The starting design is a nanobody modelled against a winged helix-turn-helix domain-containing protein from Natroniella, possibly just one domain of it.

Target: MKLNYKIWLENEQGERVMGKGLLALLSFIDQTGSINKAAKELEMSYRAAWGKLNKAEEELGYDLIERRSGGRGGGGSRLTEKGNNLLDKFNKFSKKVDQELNIMFLDFFDR

Starting nanobody: EVQLVESGGGVVQPGGSLRLSCVASRITHSMDYMAWYRQTPGNQRDWLATIRSSGSSSYADSVKGRFTVSRDNAKNTVYLQMNSLRPEDTALYYCRDVVYDYWGQGTLVTVSS

Structure prediction before any mutation:
Amino acid sequence: MKLNYKIWLENEQGERVMGKGLLALLSFIDQTGSINKAAKELEMSYRAAWGKLNKAEEELGYDLIERRSGGRGGGGSRLTEKGNNLLDKFNKFSKKVDQELNIMFLDFFDR
Amino acid sequence: EVQLVESGGGVVQPGGSLRLSCVASRITHSMDYMAWYRQTPGNQRDWLATIRSSGSSSYADSVKGRFTVSRDNAKNTVYLQMNSLRPEDTALYYCRDVVYDYWGQGTLVTVSS
């Protein structure tokens, strides 16, 4: 028997503002410098990836992606400072939840 | 604590093949987004490929058609099959659990005649 779970964040209206999909998109953009590659990973168009980012930025109240491109051919995309902070915080939060849930699972089911 | 361990690196001649493995231990969830990277000295880690829990995958242009990522969920393992290796593929190769930001310590691949 093993544990599986999902986590996402919502605004006060119950709309999803952060989950594994957006986290993966931000992480991929950070590591590759390419929104196109991130879009392919999520099986969406480049336009849809930007739509997801813009919606998240609207709901968060700040930009996640630098509006000034540093490169050509889609290779110049970067996270803003706040985007990097959000990514880092959600990674650390997810890691902590994973650790705590594993301890609880073993305590309840492996005894 | 989740631990990712890469293996399968080594020395191979140009045109050769290697298969890298990344084994996750003590994982309590599906590995929803697993990725491979490589790093040469003095440079940042370069993304190579990502594989989702669904089996869907994506590749950097520099390795597309030569590298294939795959997974065995029963073994908590992700693989990178590397074919038609070139000297520029020489690097330290890492796997990553993207959501949790877990990284392995890397396995060295050297392509030389």

Numbering runs sequentially along each chain, not by an antibody scheme. The nanobody's CDR3 lies against target helices around Leu23 and Asn91 to Asp98. CDR1 reaches target Lys20 and Asp98, CDR2 meets target Glu41 and Glu43, and framework residues add further contacts. All structures and outcomes here are computed, and none comes from an experiment. Each step makes replacements in the parent sequence, the best nanobody so far, and is compared with it.

## Step 1: R96E/Y102K

In CDR3, Arg96 hydrogen-bonds to target Ser27, and Tyr102 rests against target Lys95. Predicted affinity decreases sharply. The variant has no reliable pose, so its contacts are unknown. Reversing one charge and placing another beside a target lysine could both be costly.

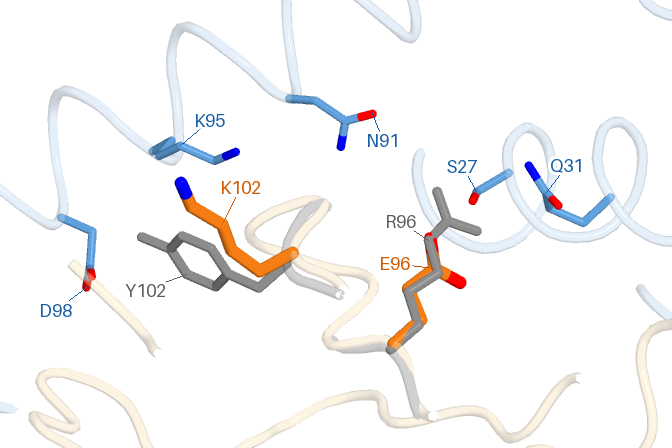
R96E/Y102K overlaid on the parent's pose near target Ser27 and Lys95, with old side chains gray, new ones orange and target residues blue. The close-ups each come from a single predicted structure, whose polar contacts are dashed; the text goes by what most predictions agree on, which may be fewer bonds.

## Step 2: T28Y/D32W/Y33N/V98S

In CDR1, Thr28 contacts target Asp98 and Asn102, Asp32 forms a salt bridge with target Lys20, and Tyr33 covers target Lys20, Ala24 and Leu42. CDR3's Val98 only grazes the target. The variant ranks far lower and cannot be placed with confidence. Losing both a charge pair and a broad aromatic contact is a plausible cause.

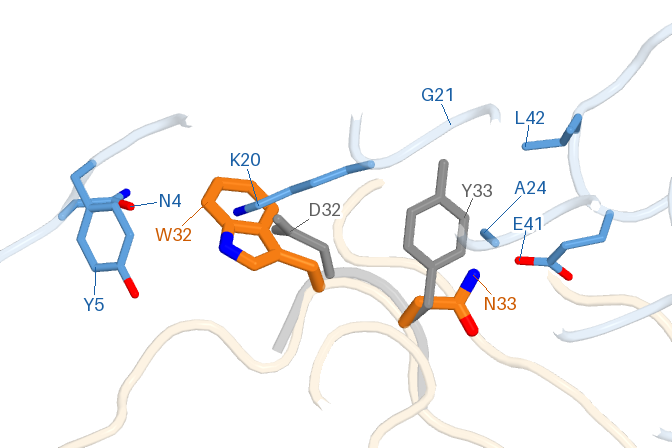
D32W and Y33N on the parent's pose, near target Lys20, Ala24 and Leu42.

## Step 3: D32Y/Y33N/D101S/Y102H

The same CDR1 pair changes, along with Asp101 and Tyr102, which lie against target Asn91 and Lys95. The predicted effect is strongly negative, again with an uncertain pose. A tyrosine at binder position 32 apparently cannot make up for the rest.

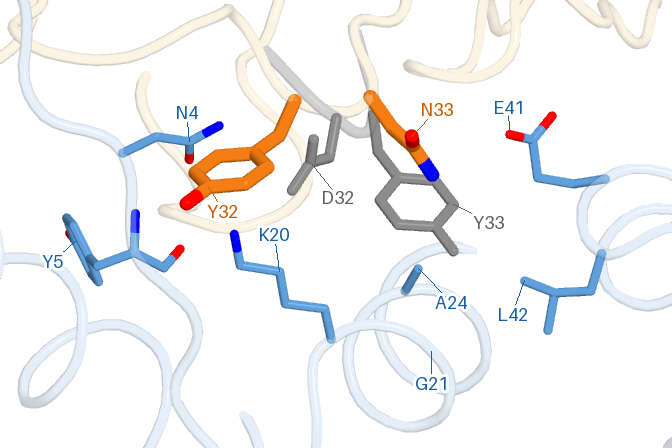
D32Y and Y33N on the parent's pose, beside target Lys20, Ala24 and Leu42.

## Step 4: Y33L/S56I/V99T/Y100R

Besides Tyr33, this step alters Ser56, hydrogen-bonded to target Glu43, and two CDR3 residues. Val99 sits against target Lys20 and Leu23, while Tyr100 hydrogen-bonds to target Tyr5 and leans on target Ser94 and Asp98. The variant comes out behind in the prediction. Without a dependable pose, the four effects cannot be untangled.

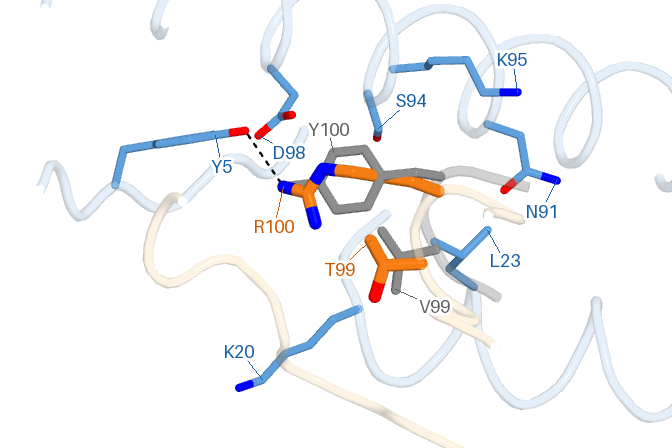
V99T and Y100R with target Tyr5, Lys20, Leu23 and Asp98.

## Step 5: Y33K/T50V/R52V/R96K

Tyr33 and Arg96 change together with CDR2's Thr50 and Arg52, which both touch target Glu41. These replacements are predicted to be highly damaging, and no clear binding mode emerges. A lysine at binder position 33 would probably suit neither the positive target Lys20 nor the nonpolar target Leu42.

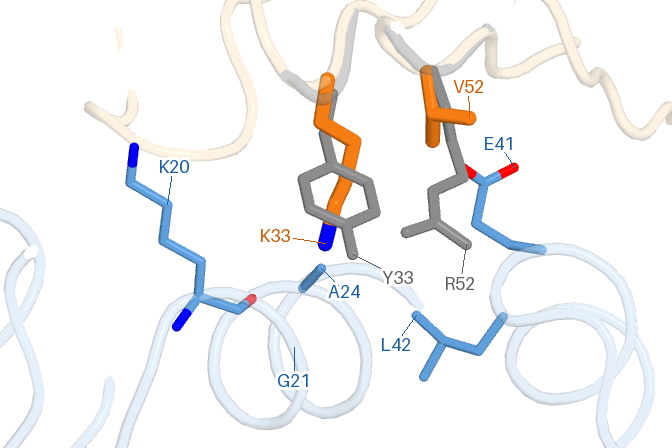
Y33K and R52V on the parent's pose, near target Lys20, Glu41 and Leu42.

## Step 6: T28D/Y33N

Thr28 donates a hydrogen bond to target Asp98, and Tyr33 spans the patch around target Ala24. The variant ranks lower, with its placement unresolved. Aspartate may repel target Asp98, and asparagine is probably too small and polar for the patch. The starting design is still the parent sequence.

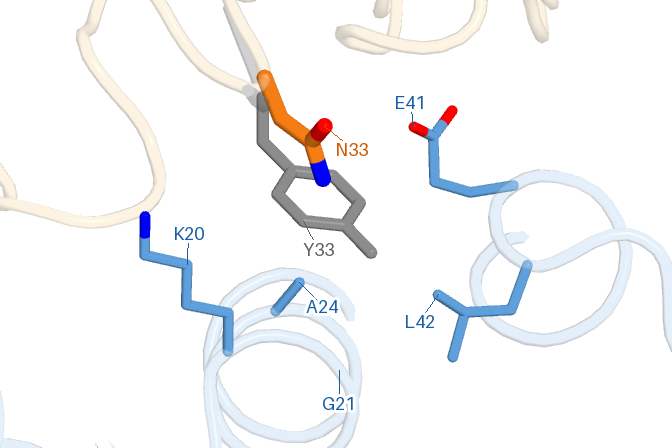
Y33N on the parent's pose, facing target Lys20, Gly21, Ala24 and Leu42.

## Step 7: V99L/Y100R

Val99 contacts target Lys20 and Leu23, and Tyr100 contacts target Tyr5, Ser94 and Asp98. Predicted affinity increases, and this becomes the parent sequence.

Leu99 additionally reaches target Ala24. Arg100 keeps the tyrosine's contacts and adds a salt bridge to target Asp98, although binder His29 and Ser56 lose hydrogen bonds. Fuller nonpolar packing, the charge pair or both may explain the gain. Y100R also appears in step 4, which shows how much a replacement's company matters.

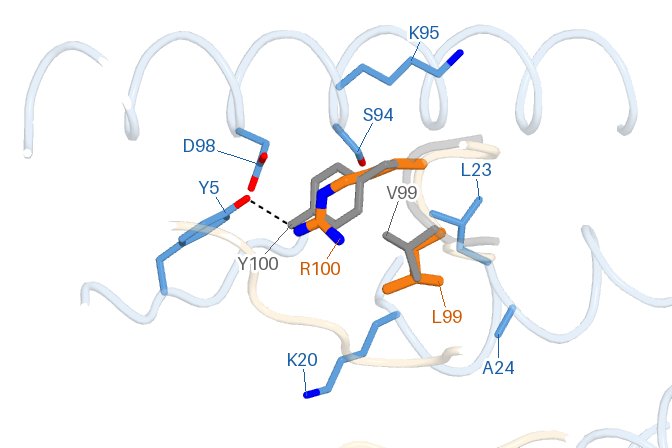
V99L and Y100R among target Tyr5, Leu23, Ala24 and Asp98.

## Step 8: T28V/L99V

Thr28 now touches target Leu3 and Asn102, while Leu99 covers target Lys20, Leu23 and Ala24. The predicted effect is negative. Val28 keeps the threonine's contacts, but Val99 no longer reaches target Ala24. That suggests the extra contact matters, though the missing threonine hydroxyl could also contribute.

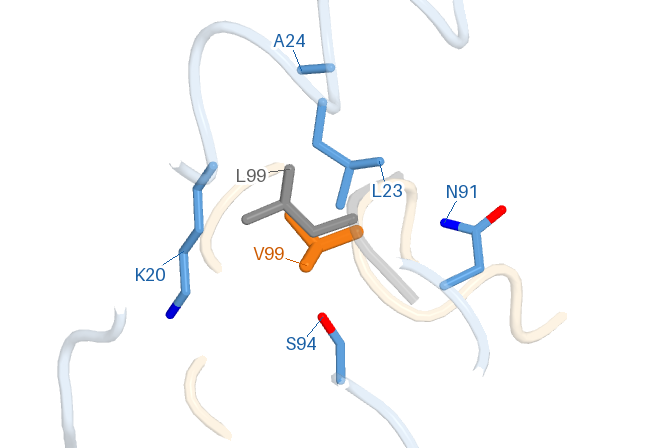
L99V beside target Lys20, Leu23 and Ala24.

## Step 9: R52M

In the current parent, Arg52 of CDR2 only brushes target Leu42. This single replacement is predicted to be advantageous and is carried forward. Met52 settles against that leucine, while binder Ile27 loses contact with target Leu106. A flexible, nonpolar side chain probably matches the leucine better than a charged one.

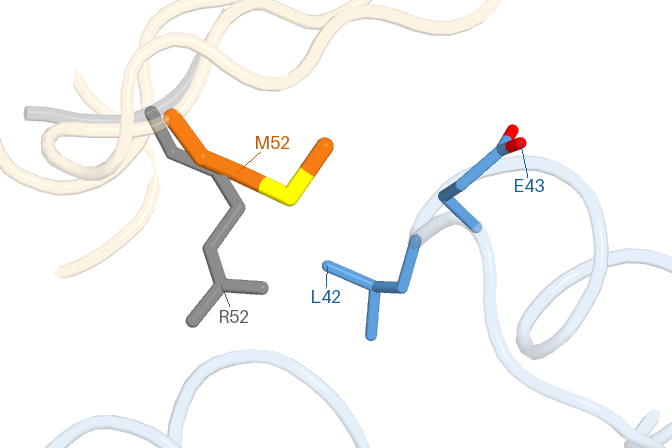
R52M next to target Leu42 and Glu43.

## Step 10: R26F/D32S/A35L/S57I

Arg26, Ala35 and Ser57 make marginal contact with target Asn102, Phe28 and Glu43, respectively, and Asp32 pairs with target Lys20. The variant falls far behind in the prediction.

Phe26 and Leu35 engage their target neighbours more fully, Ile57 stays marginal, and new contacts appear elsewhere. Ser32, however, has no lasting contact. The lost salt bridge may contribute, but the contacts do not readily explain so large a drop.

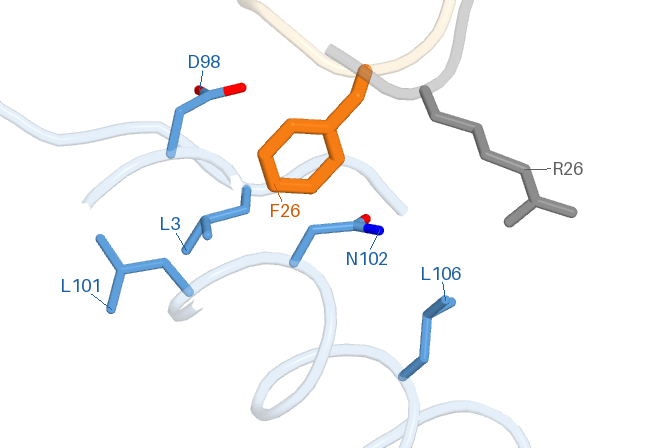
R26F near target Leu3, Asp98 and Asn102.

## Step 11: H29Y

CDR1's His29 lies against target Tyr5 and Asp98 and hydrogen-bonds to the latter. The replacement is predicted to be tolerated, ranking about level with the parent sequence, which is kept. Tyr29 touches both residues without the hydrogen bond, so that bond seems dispensable when another ring fills the space.

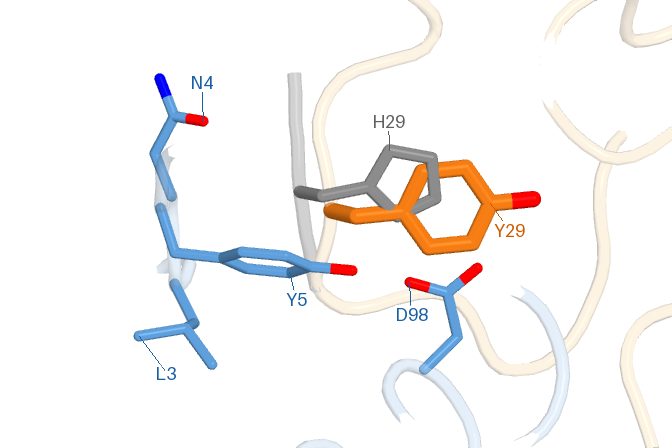
H29Y with target Tyr5 and Asp98.

## Step 12: R100L/D101Q

Arg100 forms a salt bridge with target Asp98, while Asp101 scarcely reaches target Asn91 and Lys95. The variant ranks higher and becomes the parent sequence.

Leu100 gives up the charge pair and lies against target Ser94 and Asp98. The longer, neutral Gln101 hydrogen-bonds to target Ser27, and binder Ile27 picks up target Phe105. Either replacement may drive the gain, but the salt bridge is evidently not required.

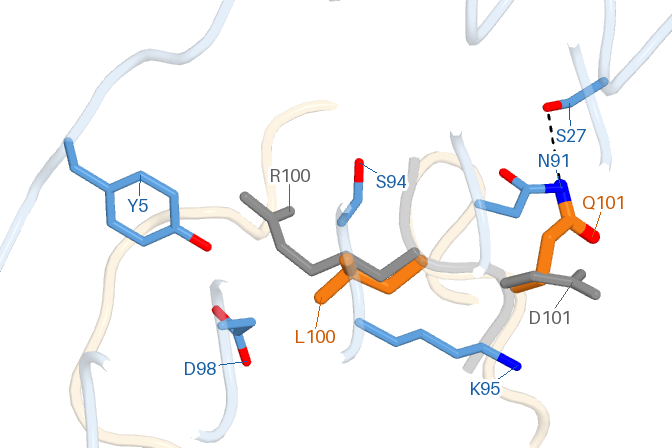
R100L and D101Q near target Ser27, Ser94 and Asp98.

## Step 13: S30H/M52Y

CDR1's Ser30 has no persistent partner, and Met52 rests on target Leu42. Predicted affinity decreases steeply.

His30 hydrogen-bonds to target Tyr5, and Tyr52 to the target backbone from Glu41 to Glu43. Meanwhile, binder Ile27, Thr28 and Tyr33 lose contact with target Phe105, Leu3 and Lys20, respectively. The bulkier rings may shift the nanobody, buying hydrogen bonds at the expense of existing packing.

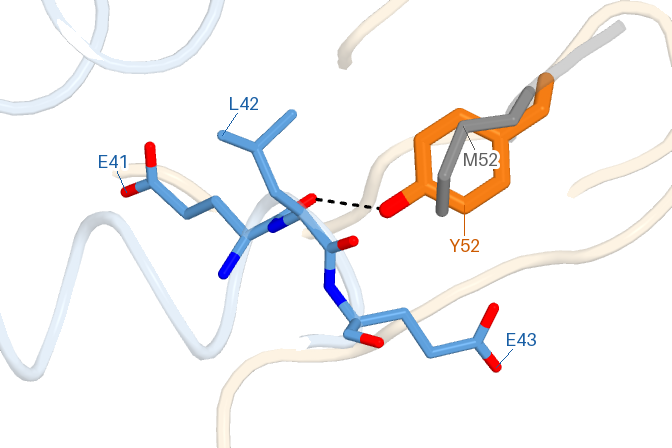
M52Y beside target Glu41, Leu42 and Glu43.

## Step 14: T28Y/Y33K/S56I/Y102R

Thr28 contacts target Leu3, Asp98 and Asn102, Tyr33 covers its usual patch, and Tyr102 touches target Lys95. Ser56 has no stable contact. The set is predicted to be very damaging and yields no trustworthy pose. Positive charges near target Lys20 and Lys95 are possible culprits.

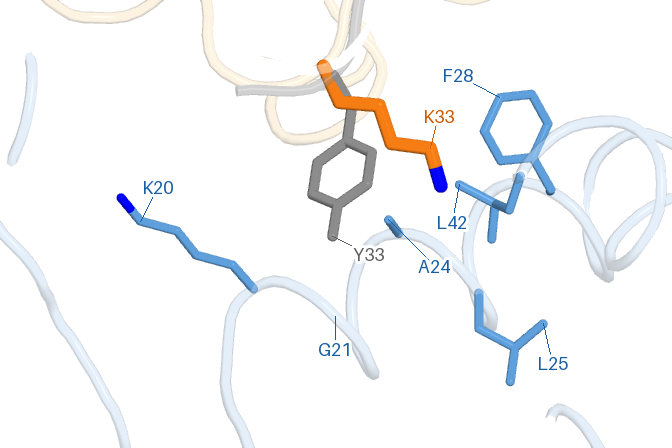
Y33K on the parent's pose, near target Lys20, Ala24 and Leu42.

## Step 15: R26Y/S57V/L99P/Y102I

Arg26 and Ser57 sit at the fringe, near target Asp98 and Glu43, respectively. Leu99 covers target Lys20, Leu23 and Ala24, and Tyr102 touches target Lys95. The variant comes out ahead in the prediction, and all four replacements are kept.

Tyr26 and Val57 remain peripheral, while Pro99 and Ile102 preserve their predecessors' contacts. Binder Val2 gains target Lys95, and binder Ile27 trades target Phe105 for Leu3 and Asn4, as binder Thr28 and Asp32 lose some packing. Proline may stiffen CDR3 in a useful shape, but no single replacement can be credited.

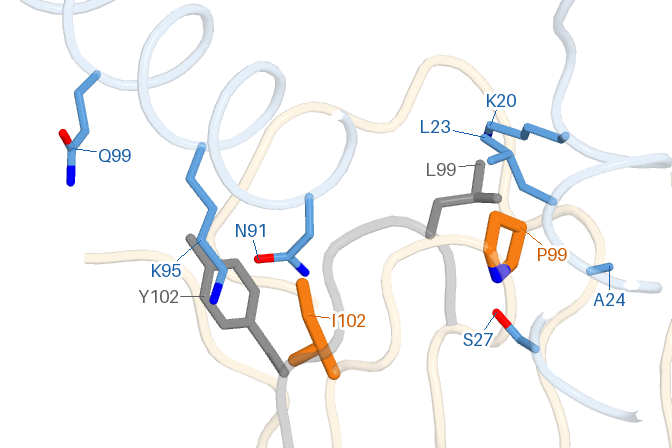
L99P and Y102I with target Lys20, Leu23, Ala24 and Lys95.

## Step 16: D32S/L100F

Asp32 now only skims target Lys20. Leu100 nestles against target Phe90 and Ser94, with its backbone hydrogen-bonded to target Asn91. The variant ranks lower.

Ser32 touches target Lys20, but Phe100 retains only target Ser94. Binder Val2 and Ile27 lose their recent gains, though CDR1 finds other contacts. The rigid ring may fit this parent less well than leucine, or the aspartate's charge may be missed.

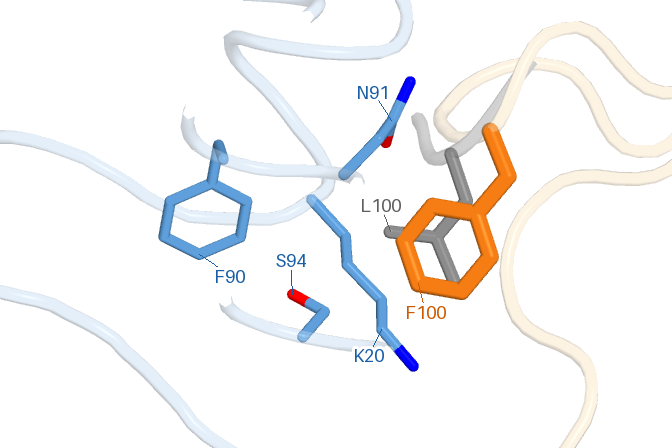
L100F near target Phe90, Asn91 and Ser94.

## What the predictions favor

The best design comes from step 15. It carries R26Y/R52M/S57V/V99P/Y100L/D101Q/Y102I, ranks far higher than the start and has a confidently modelled interface.

Final nanobody: EVQLVESGGGVVQPGGSLRLSCVASYITHSMDYMAWYRQTPGNQRDWLATIMSSGSVSYADSVKGRFTVSRDNAKNTVYLQMNSLRPEDTALYYCRDVPLQIWGQGTLVTVSS

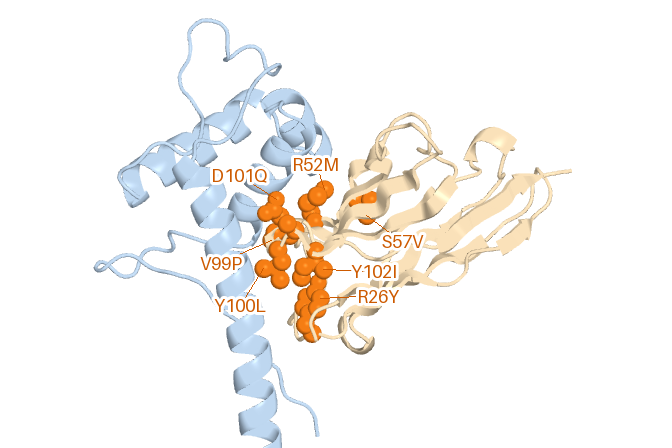
The final complex, with the target pale blue, the nanobody pale orange and side chains that differ from the start as orange spheres.

The predictions favor nonpolar cover for target Lys20, Leu23, Ala24 and Leu42. Binder Tyr33 supplies much of it, and every variant replacing it loses a reliable pose, although none changes it alone. Binder position 99 does best with leucine or proline, both of which reach target Ala24. Methionine at binder position 52, against target Leu42, is the only gain isolated to one replacement.

Along the rest of CDR3, the favored combination is Leu100 against target Phe90 and Ser94, a neutral, polar Gln101 near target Ser27 and Asp30, and an uncharged Ile102 against target Lys95. CDR1 residues 27 to 29 engage the target's N-terminal stretch and nearby helices, and position 29 accepts histidine or tyrosine.

The patterns to avoid all come from combined replacements, so they are less certain. They include removing binder Tyr33 or Asp32, placing positive charges beside target Lys20 or Lys95, and adding bulky rings at binder positions 30 and 52 together. New hydrogen bonds do not guarantee higher predicted affinity when established packing is lost.